An arginine flanked by two histidines projects from one helix of the target, a DNA-binding MerR transcriptional regulator from Nocardiopsaceae. More arginines line the nearby strands.

Target sequence: MKSSDGELTIGELAADFGLATHVLRHWESVGVLHPARRVGDRRRYNDEHRFRVALILQAKAAGLSLEQIREVVEAPDGTARRDRLTAFLAELDERIERLRSARELVAHAVGCPHEDFLACARMREILHDCRIPGNGTADAHVCVREPFGGDRVVPDR

Starting 64-residue minibinder: PPYDFKSMSPYELAEAYYTILPAGGDDEEEDENDAEYDALVAEAFAAMNGSPEAKRIFERFFAQ

Computed backbone of the complex, before any changes:
């Protein structure tokens, strides 16, 4: 049955975004989505909830967890909200650096002079020698032992 | 009762919540769930969410 006041049921809201209704129930349990009201056991939503669903989907695509999204949308003021977003930017920067390091490893594998890098004895040695740096600083390049094309990443300590 | 959440491991909590959550009604126009289903979902979520390891397992393997 449809709402008589132009409101949406959970099924209608979920269908608008191609989601299963249990996804919206989970989001409610997490606290990122709250129905406008309940009529008996039936949840009712409106256009503000369409905006909220779109926001959650965009934030998830950007890599925020549902808990992180809740902390942003439930922040008590704009200063707290900005602080929480700033912390997430730092997390994103760390992910970018890890992806950059992974890309360099794949690029070395693609540039391997052998036909199959899995059979390449040199690549196997490079990966075998990987370890966590022990000098108190993190260096994402400590595993690179042999240059391709003449340039070399030199570990700091 | 078929669920004893207090005796479950973190993986069992995550799996139980994942199993219970979709069991509610689902249609394209309206979804109605009785109070027993809503209470079970709330209890399962509280048990899973109260365990940091269960939360991590759910987010990694079952997350929506």
């Amino acid at each position: 049955m449809k709402s008589s006041d132009g409101e949406l049921t959970i099924g209608e809201l979920a269908a608008d975004f191609g989601l299963a209704t249990h996804v919206l129930r989970h989001w409610e349990s997490v606290g990122v989505l709250h129905p406008a009201r309940r009529v008996g056991d039936r949840r009712r939503y409106n256009d503000e909830h369409r905006f909220r669903v779109a926001l959650i989907l965009q934030a998830k695509a950007a890599g925020l967890s549902l808990e992180q999204i809740r902390e942003v949308v439930e922040a008590p003021d704009g200063t707290a909200r900005r602080d929480r977003l700033t912390a997430f930017l730092a997390e994103l920067d760390e992910r970018i650096e890890r992806l950059r390091s992974a890309r360099e490893l794949v690029a070395h594998a693609v540039g391997c002079p052998h036909e199959d890098f899995l059979a390449c004895a040199r690549m196997r040695e490079i990966l075998h020698d990987c370890r966590i740096p022990g000098n108190g600083t993190a260096d994402a390049h400590v595993c690179v032992r042999e240059p391709f094309g003449g340039d070399r990443v030199v570990p700091d300590r | 009762p078929p669920y004893d959440f207090k005796s479950m491991s973190p993986y069992e909590l995550a799996e139980a919540y994942y199993t219970i959550l979709p069991a509610g009604g689902d249609d394209e126009e309206e979804d109605e769930n009785d109070a027993e289903y809503d209470a079970l979902v709330a209890e399962a979520f509280a048990a899973m969410n109260g365990s940091p390891e269960a939360k991590r397992i759910f987010e990694r393997f079952f997350a929506q």

All structures and outcomes here are computed predictions about the interface, and none has been checked by experiment.

## Variant 1: D26N, E32D, F58H

The binder's loop changes D26N and E32D, with F58H in helix 3, are expected to hurt. Neither this variant nor the start docks reliably, so contacts cannot say why. The start remains the current lead.

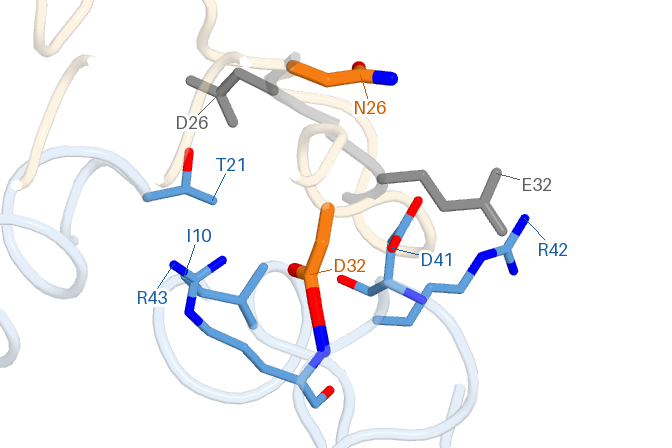
E32D and D26N (old side chains gray, new orange) with target I10, T21, D41, R42 and R43 (blue). Here and below, any dashes link polar atoms that lie close in one sampled model; a bond that most other predictions lack is treated as absent in the text.

## Variant 2: P22A

P22A, in binder helix 1, has a strongly positive predicted effect and gives a new current lead. The binder now adopts a definite pose, although A22 only grazes target H22. Proline cannot donate a backbone hydrogen bond, so alanine may act by improving the helix end.

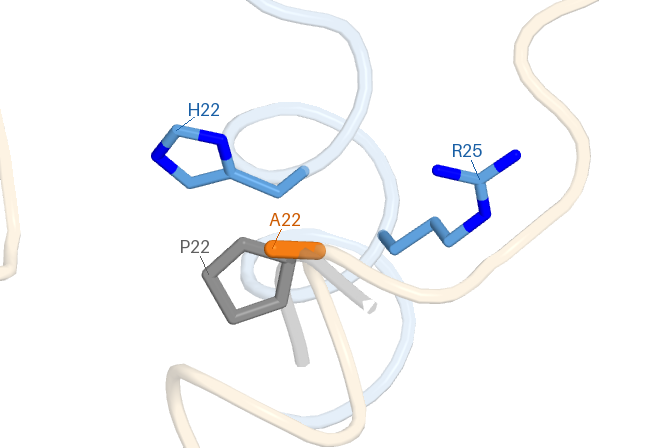
P22A with target H22 and R25.

## Variant 3: A22E, E29G, N33R

Together, A22E, E29G and N33R are predicted to be neutral and are not kept. Binder E22 and L21 now rest against target H22, while loop position 33 loses its faint contacts and position 29 still has no steady partner. Gains and losses may cancel.

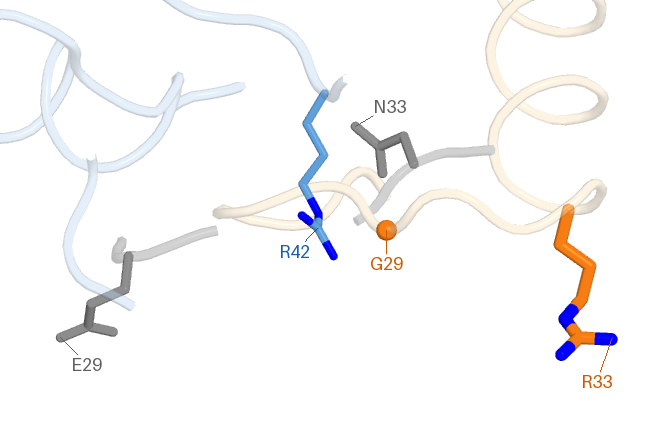
N33R and E29G with target R42, the old binder overlaid on the new pose.

## Variant 4: E28D, E30D, F45L

E28D, E30D and F45L are expected to hurt badly. Binder loop position 30 loses its salt bridge to target R42, and L45 in helix 2 reaches target S29 but no longer V30. Shorter reach may cost more than the binder gains through D28 (target T9, R42) and D34 (target R43).

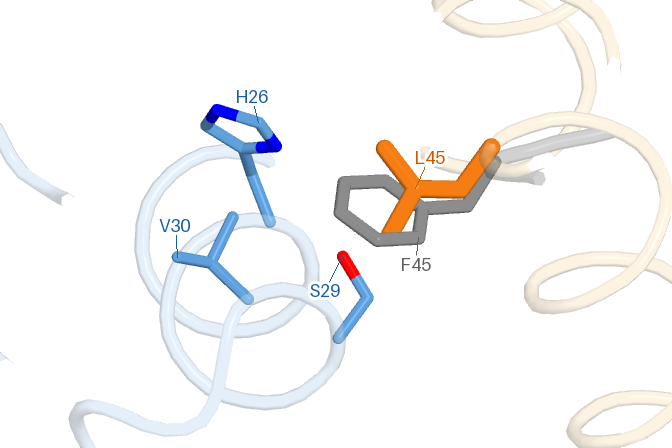
F45L with target H26, S29 and V30.

## Variant 5: F61Y

F61Y leaves the prediction essentially unchanged, and the current lead stays. Neither ring at this helix 3 position steadily contacts the target, which probably explains why the extra hydroxyl matters little.

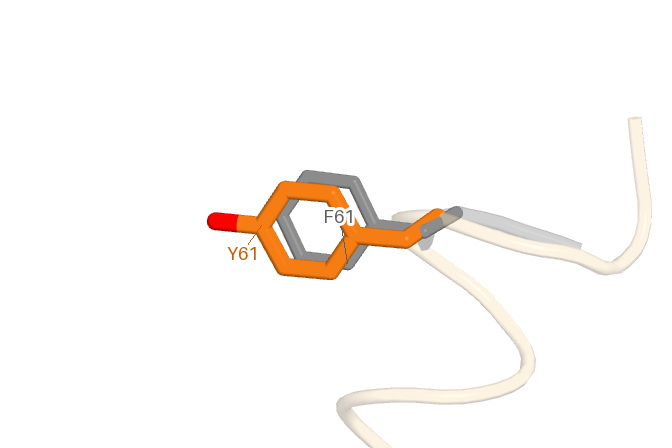
F61Y, with no target residue close enough to draw.

## Variant 6: D27G, D34E, A35R

The predicted effect of D27G, D34E and A35R is positive, and all three carry forward. In binder helix 2, positions 34 and 35 previously just brushed target D41. The longer E34 now lies against it and forms salt bridges with target R25 and R43, while R35 pairs with its negative charge.

In the binder loop, G27 approaches target T9, I10 and R42, and D26 gains a backbone-to-backbone hydrogen bond with target G11. Charge matching and glycine's flexibility may both contribute.

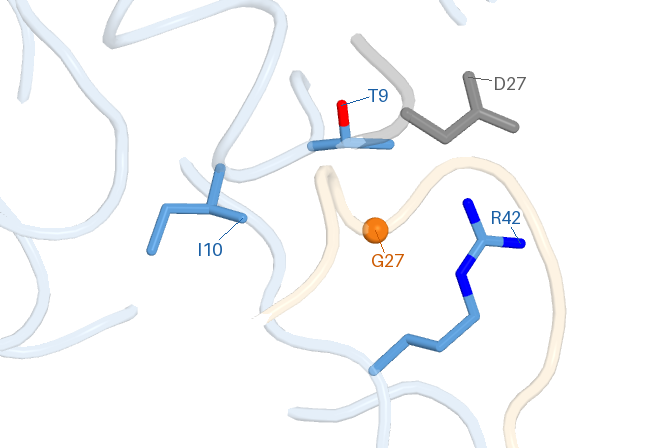
D27G with target T9, I10 and R42, the old binder overlaid on the new pose.

## Variant 7: E28A, E30M, V41T

E28A, E30M and V41T make little predicted difference and are dropped. Binder position 28 loses a backbone hydrogen bond to target R42, position 30 loses a light touch there, and Y37 leaves target R25. Like valine, T41 only skims target S29. The lost contacts appear dispensable here.

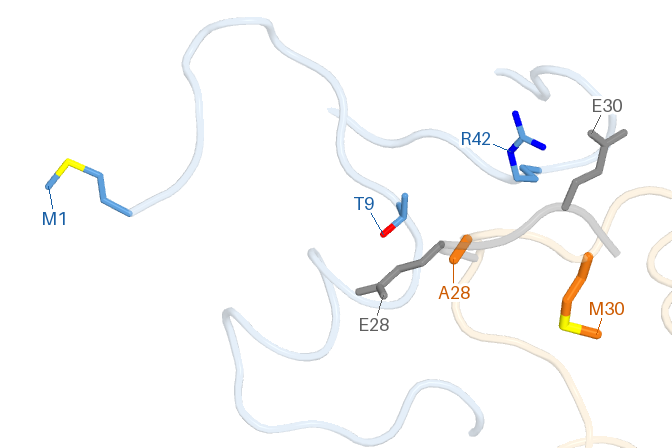
E28A and E30M with target M1, T9 and R42.

## Variant 8: N33E

N33E is expected to hurt. Neither residue at this loop position has a steady target partner, and binder D31 even gains contact with target G40 and a salt bridge to R42. The contacts leave the result unexplained.

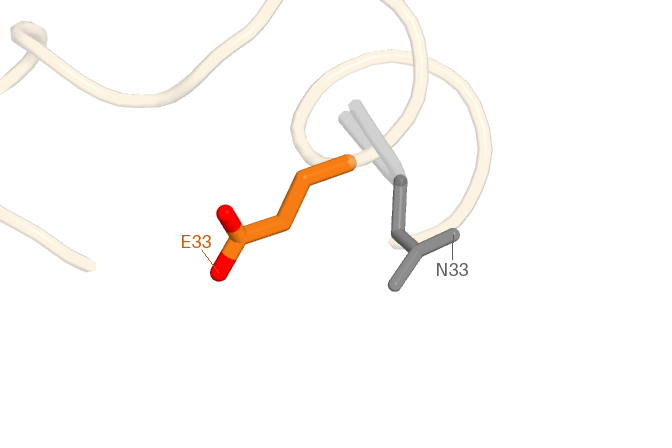
N33E, with no target residue within drawing range.

## Variant 9: E34K

The charge reversal E34K has a negative predicted effect. The binder's salt bridges from this position to target R25 and R43 vanish, and lysine sits near target R38 and R43. Lost pairing and repulsion likely outweigh a new backbone hydrogen bond between binder L21 and target R25.

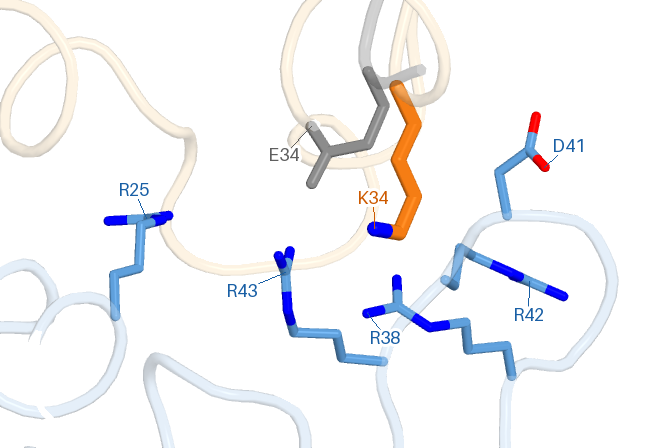
E34K with target R25, R38, D41, R42 and R43.

## Variant 10: Y37H, A44S, F61Y

Y37H, A44S and F61Y are expected to help, and this variant becomes the current lead. Binder H37 lies against target R25 as tyrosine did, positions 44 and 61 still lack steady contacts, and K55 loses its salt bridge to target E67. None of this explains the gain, though F61Y alone was neutral earlier.

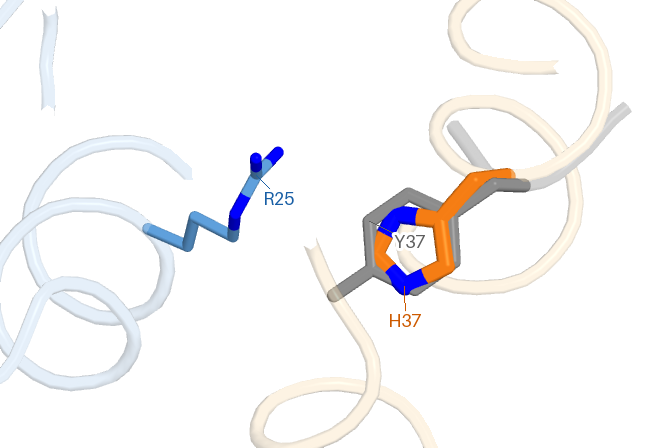
Y37H with target R25.

## Variant 11: Y18H, G27R, F58Y

For Y18H, G27R and F58Y, the predicted effect is strongly negative. The smaller binder H18 scarcely reaches target H22, although Y58 stays against target H26. Binder positions 26 and 27 lose their backbone hydrogen bonds to target G11 and R42, suggesting that glycine allows a loop shape that arginine disfavors.

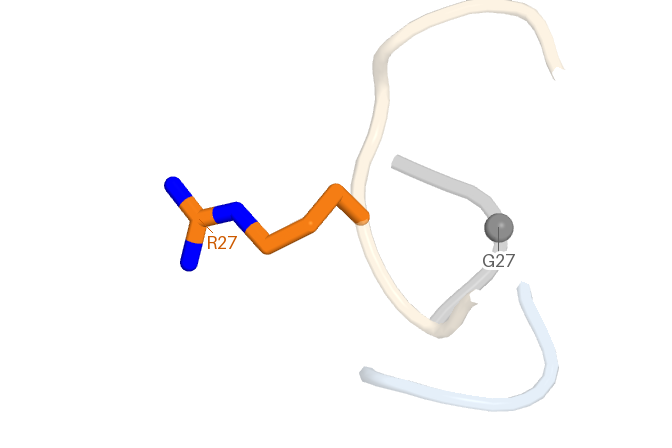
G27R, the old binder overlaid on the new pose, with no target residue near enough to draw.

## Variant 12: E29G

E29G is expected neither to help nor to hurt, and is not kept. This loop position gives up its backbone hydrogen bond to target R42, while binder K55 regains its salt bridge to target E67. The glutamate appears nonessential.

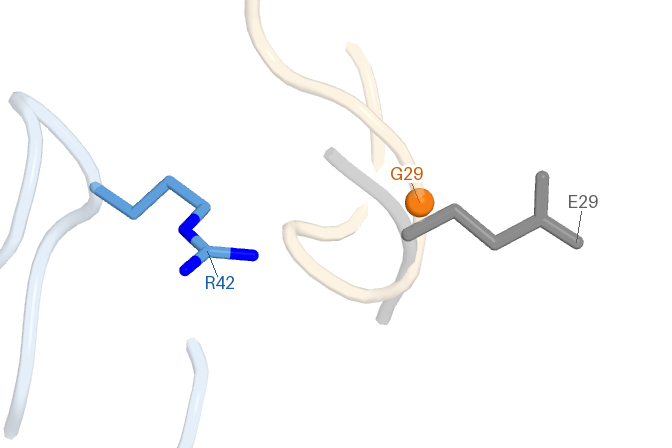
E29G with target R42.

## Variant 13: L21D

L21D is expected to hurt severely. In the current lead, L21 of helix 1 nestles against target R25 and H26; with aspartate, no reliable pose emerges. An acid might seem to suit an arginine, but this spot apparently needs nonpolar bulk.

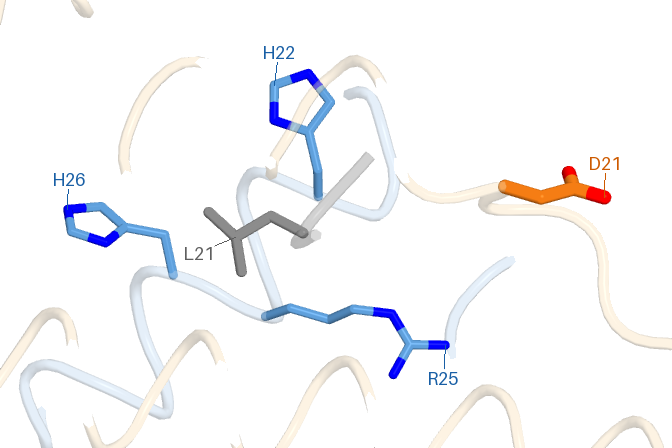
L21D overlaid on the earlier pose, with target H22, R25 and H26.

## Variant 14: L21H, G24P, F45L

Combining L21H, G24P and F45L has a large negative predicted effect, and the binder's placement becomes uncertain. The changes replace the leucine against target R25 and H26, stiffen the loop near target T21, and remove the ring over target S29 and V30. Any of them could be responsible.

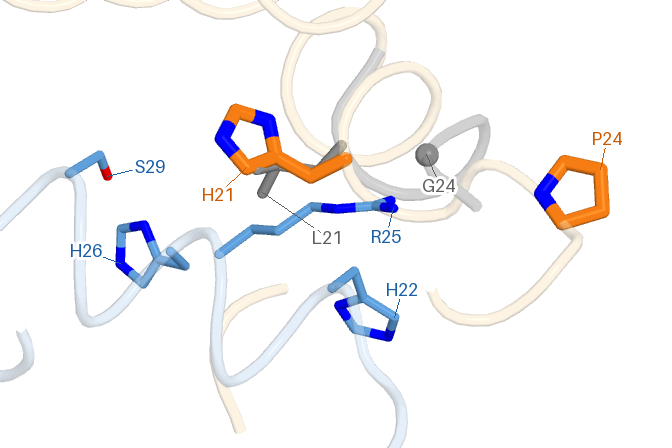
L21H and G24P with target H22, R25, H26 and S29.

## Variant 15: A22P, E29G, E30S

A22P, E29G and E30S are expected to hurt greatly. Binder P22 presses on target H22 while Y18 loses that contact, G25 and D26 lose backbone hydrogen bonds to target R25 and G11, and D31 nears the like-charged target D41. Binder positions 29 and 30 keep their contacts. Given variants 2 and 12, proline is the likeliest cause.

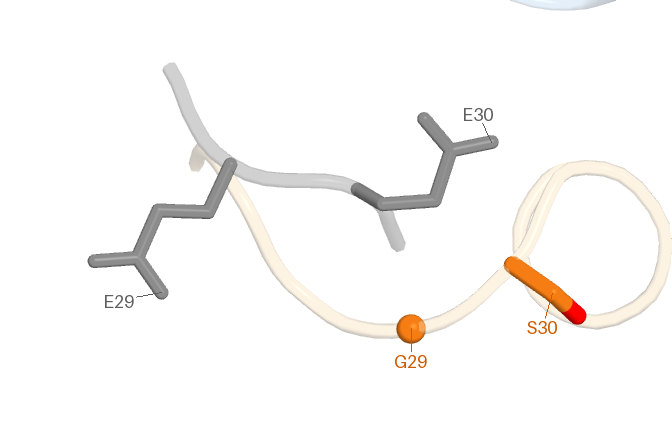
E29G and E30S, the old binder overlaid on the new pose, with no target residue in drawing range.

## Variant 16: Y18Q

On its own, Y18Q has a strongly negative predicted effect. Glutamine loses the contact that tyrosine makes with target H22. The pose shifts, and binder H37 and D38 both release target R25. This helix 1 ring thus seems to help position helix 2 as well.

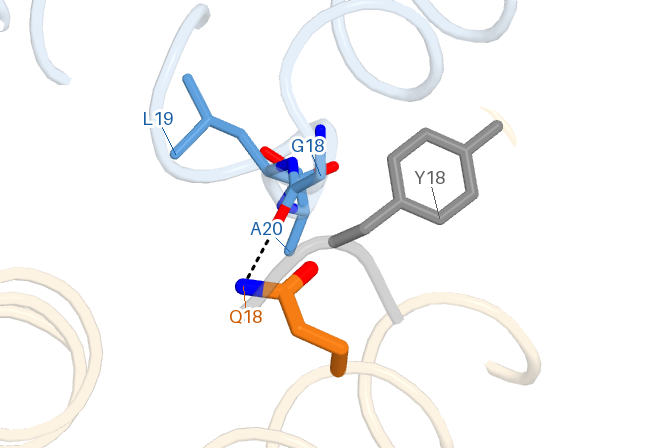
Y18Q with target G18, L19 and A20, the old binder overlaid on the new pose.

## Variant 17: Y17N, G27W, F45N

Y17N, G27W and F45N are expected to hurt badly, leaving no dependable pose. In the current lead, Y17 leans on target H26 and hydrogen bonds to it and S29, while F45 covers target S29 and V30. Small asparagines probably cannot replace those rings, and tryptophan may disrupt the loop's backbone bond to target R42.

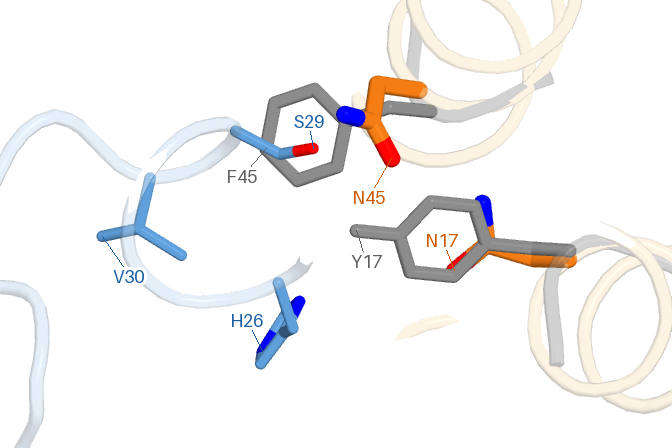
F45N and Y17N overlaid on the earlier pose, with target H26, S29 and V30.

## Variant 18: E29D, D38W, F58Y

The predicted effect of E29D, D38W and F58Y is sharply negative, and docking becomes unreliable. Binder D38 had salt bridges with target R25, R38 and R43, which tryptophan cannot form. It is the main suspect, though the changes facing target R42 (E29D) and H26 (F58Y) may contribute.

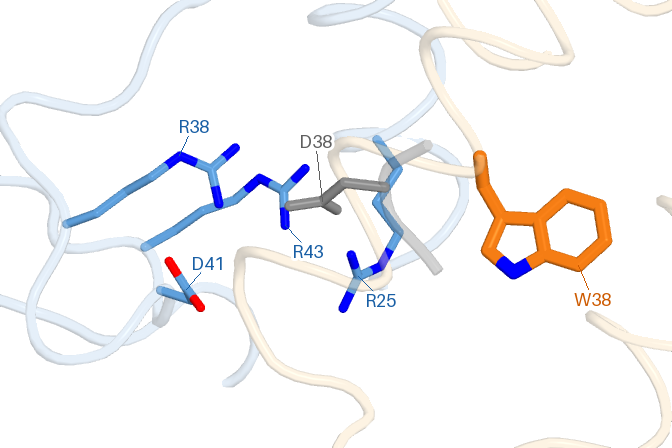
D38W overlaid on the earlier pose, with target R25, R38, D41 and R43.

## Variant 19: E28D, E34D, F45M

E28D, E34D and F45M are expected to hurt considerably. The shorter binder D34 keeps its salt bridge to target R43 but loses R25, as do binder H37 and D38. Binder M45 still covers target S29 and V30, and D28 leaves target E12 to graze T9 and R42. The loosened hold on target R25 is a plausible cause.

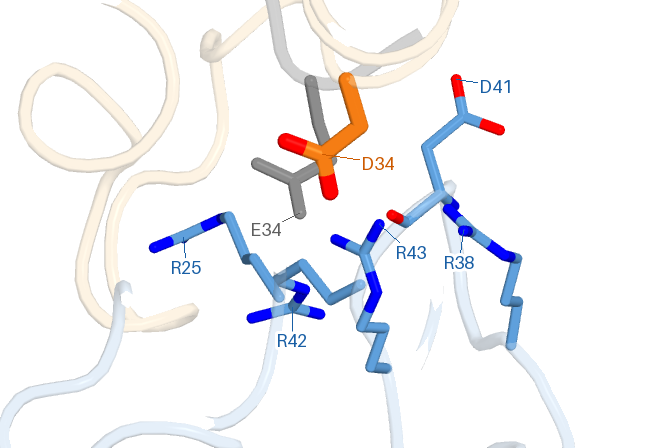
E34D with target R25, R38, D41, R42 and R43.

## What this target wants

The best design is variant 10, which carries P22A, D27G, D34E, A35R, Y37H, A44S and F61Y. Its interface is confidently modelled, and it is predicted to be far better than the start.

Final sequence: PPYDFKSMSPYELAEAYYTILAAGGDGEEEDENEREHDALVAESFAAMNGSPEAKRIFERYFAQ

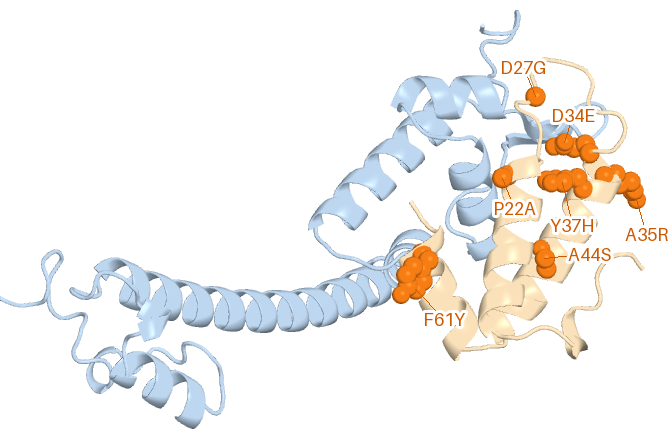
The final complex, with the target pale blue, the binder pale orange and side chains that differ from the start as orange spheres.

The predictions favor a binder that surrounds target R25 and matches the charges beside it. In binder helix 2, that means glutamate at 34 and aspartate at 38 facing the arginines, with R35 opposite target D41. Along the target helix they favor rings and nonpolar bulk: binder Y18 on target H22, L21 on R25 and H26, Y17 and F58 on H26, and F45 on S29 and V30.

They also favor alanine at binder position 22 and a loop with glycine at 27, whose backbone bonds to target G11, R25 and R42. In the binder, they argue against proline at 22, an acid at 21 or 33, lysine at 34 and loss of the ring at 18. Bulk at 27 or 38 and replacements for F45 also look unfavorable, though that evidence comes only from combined changes.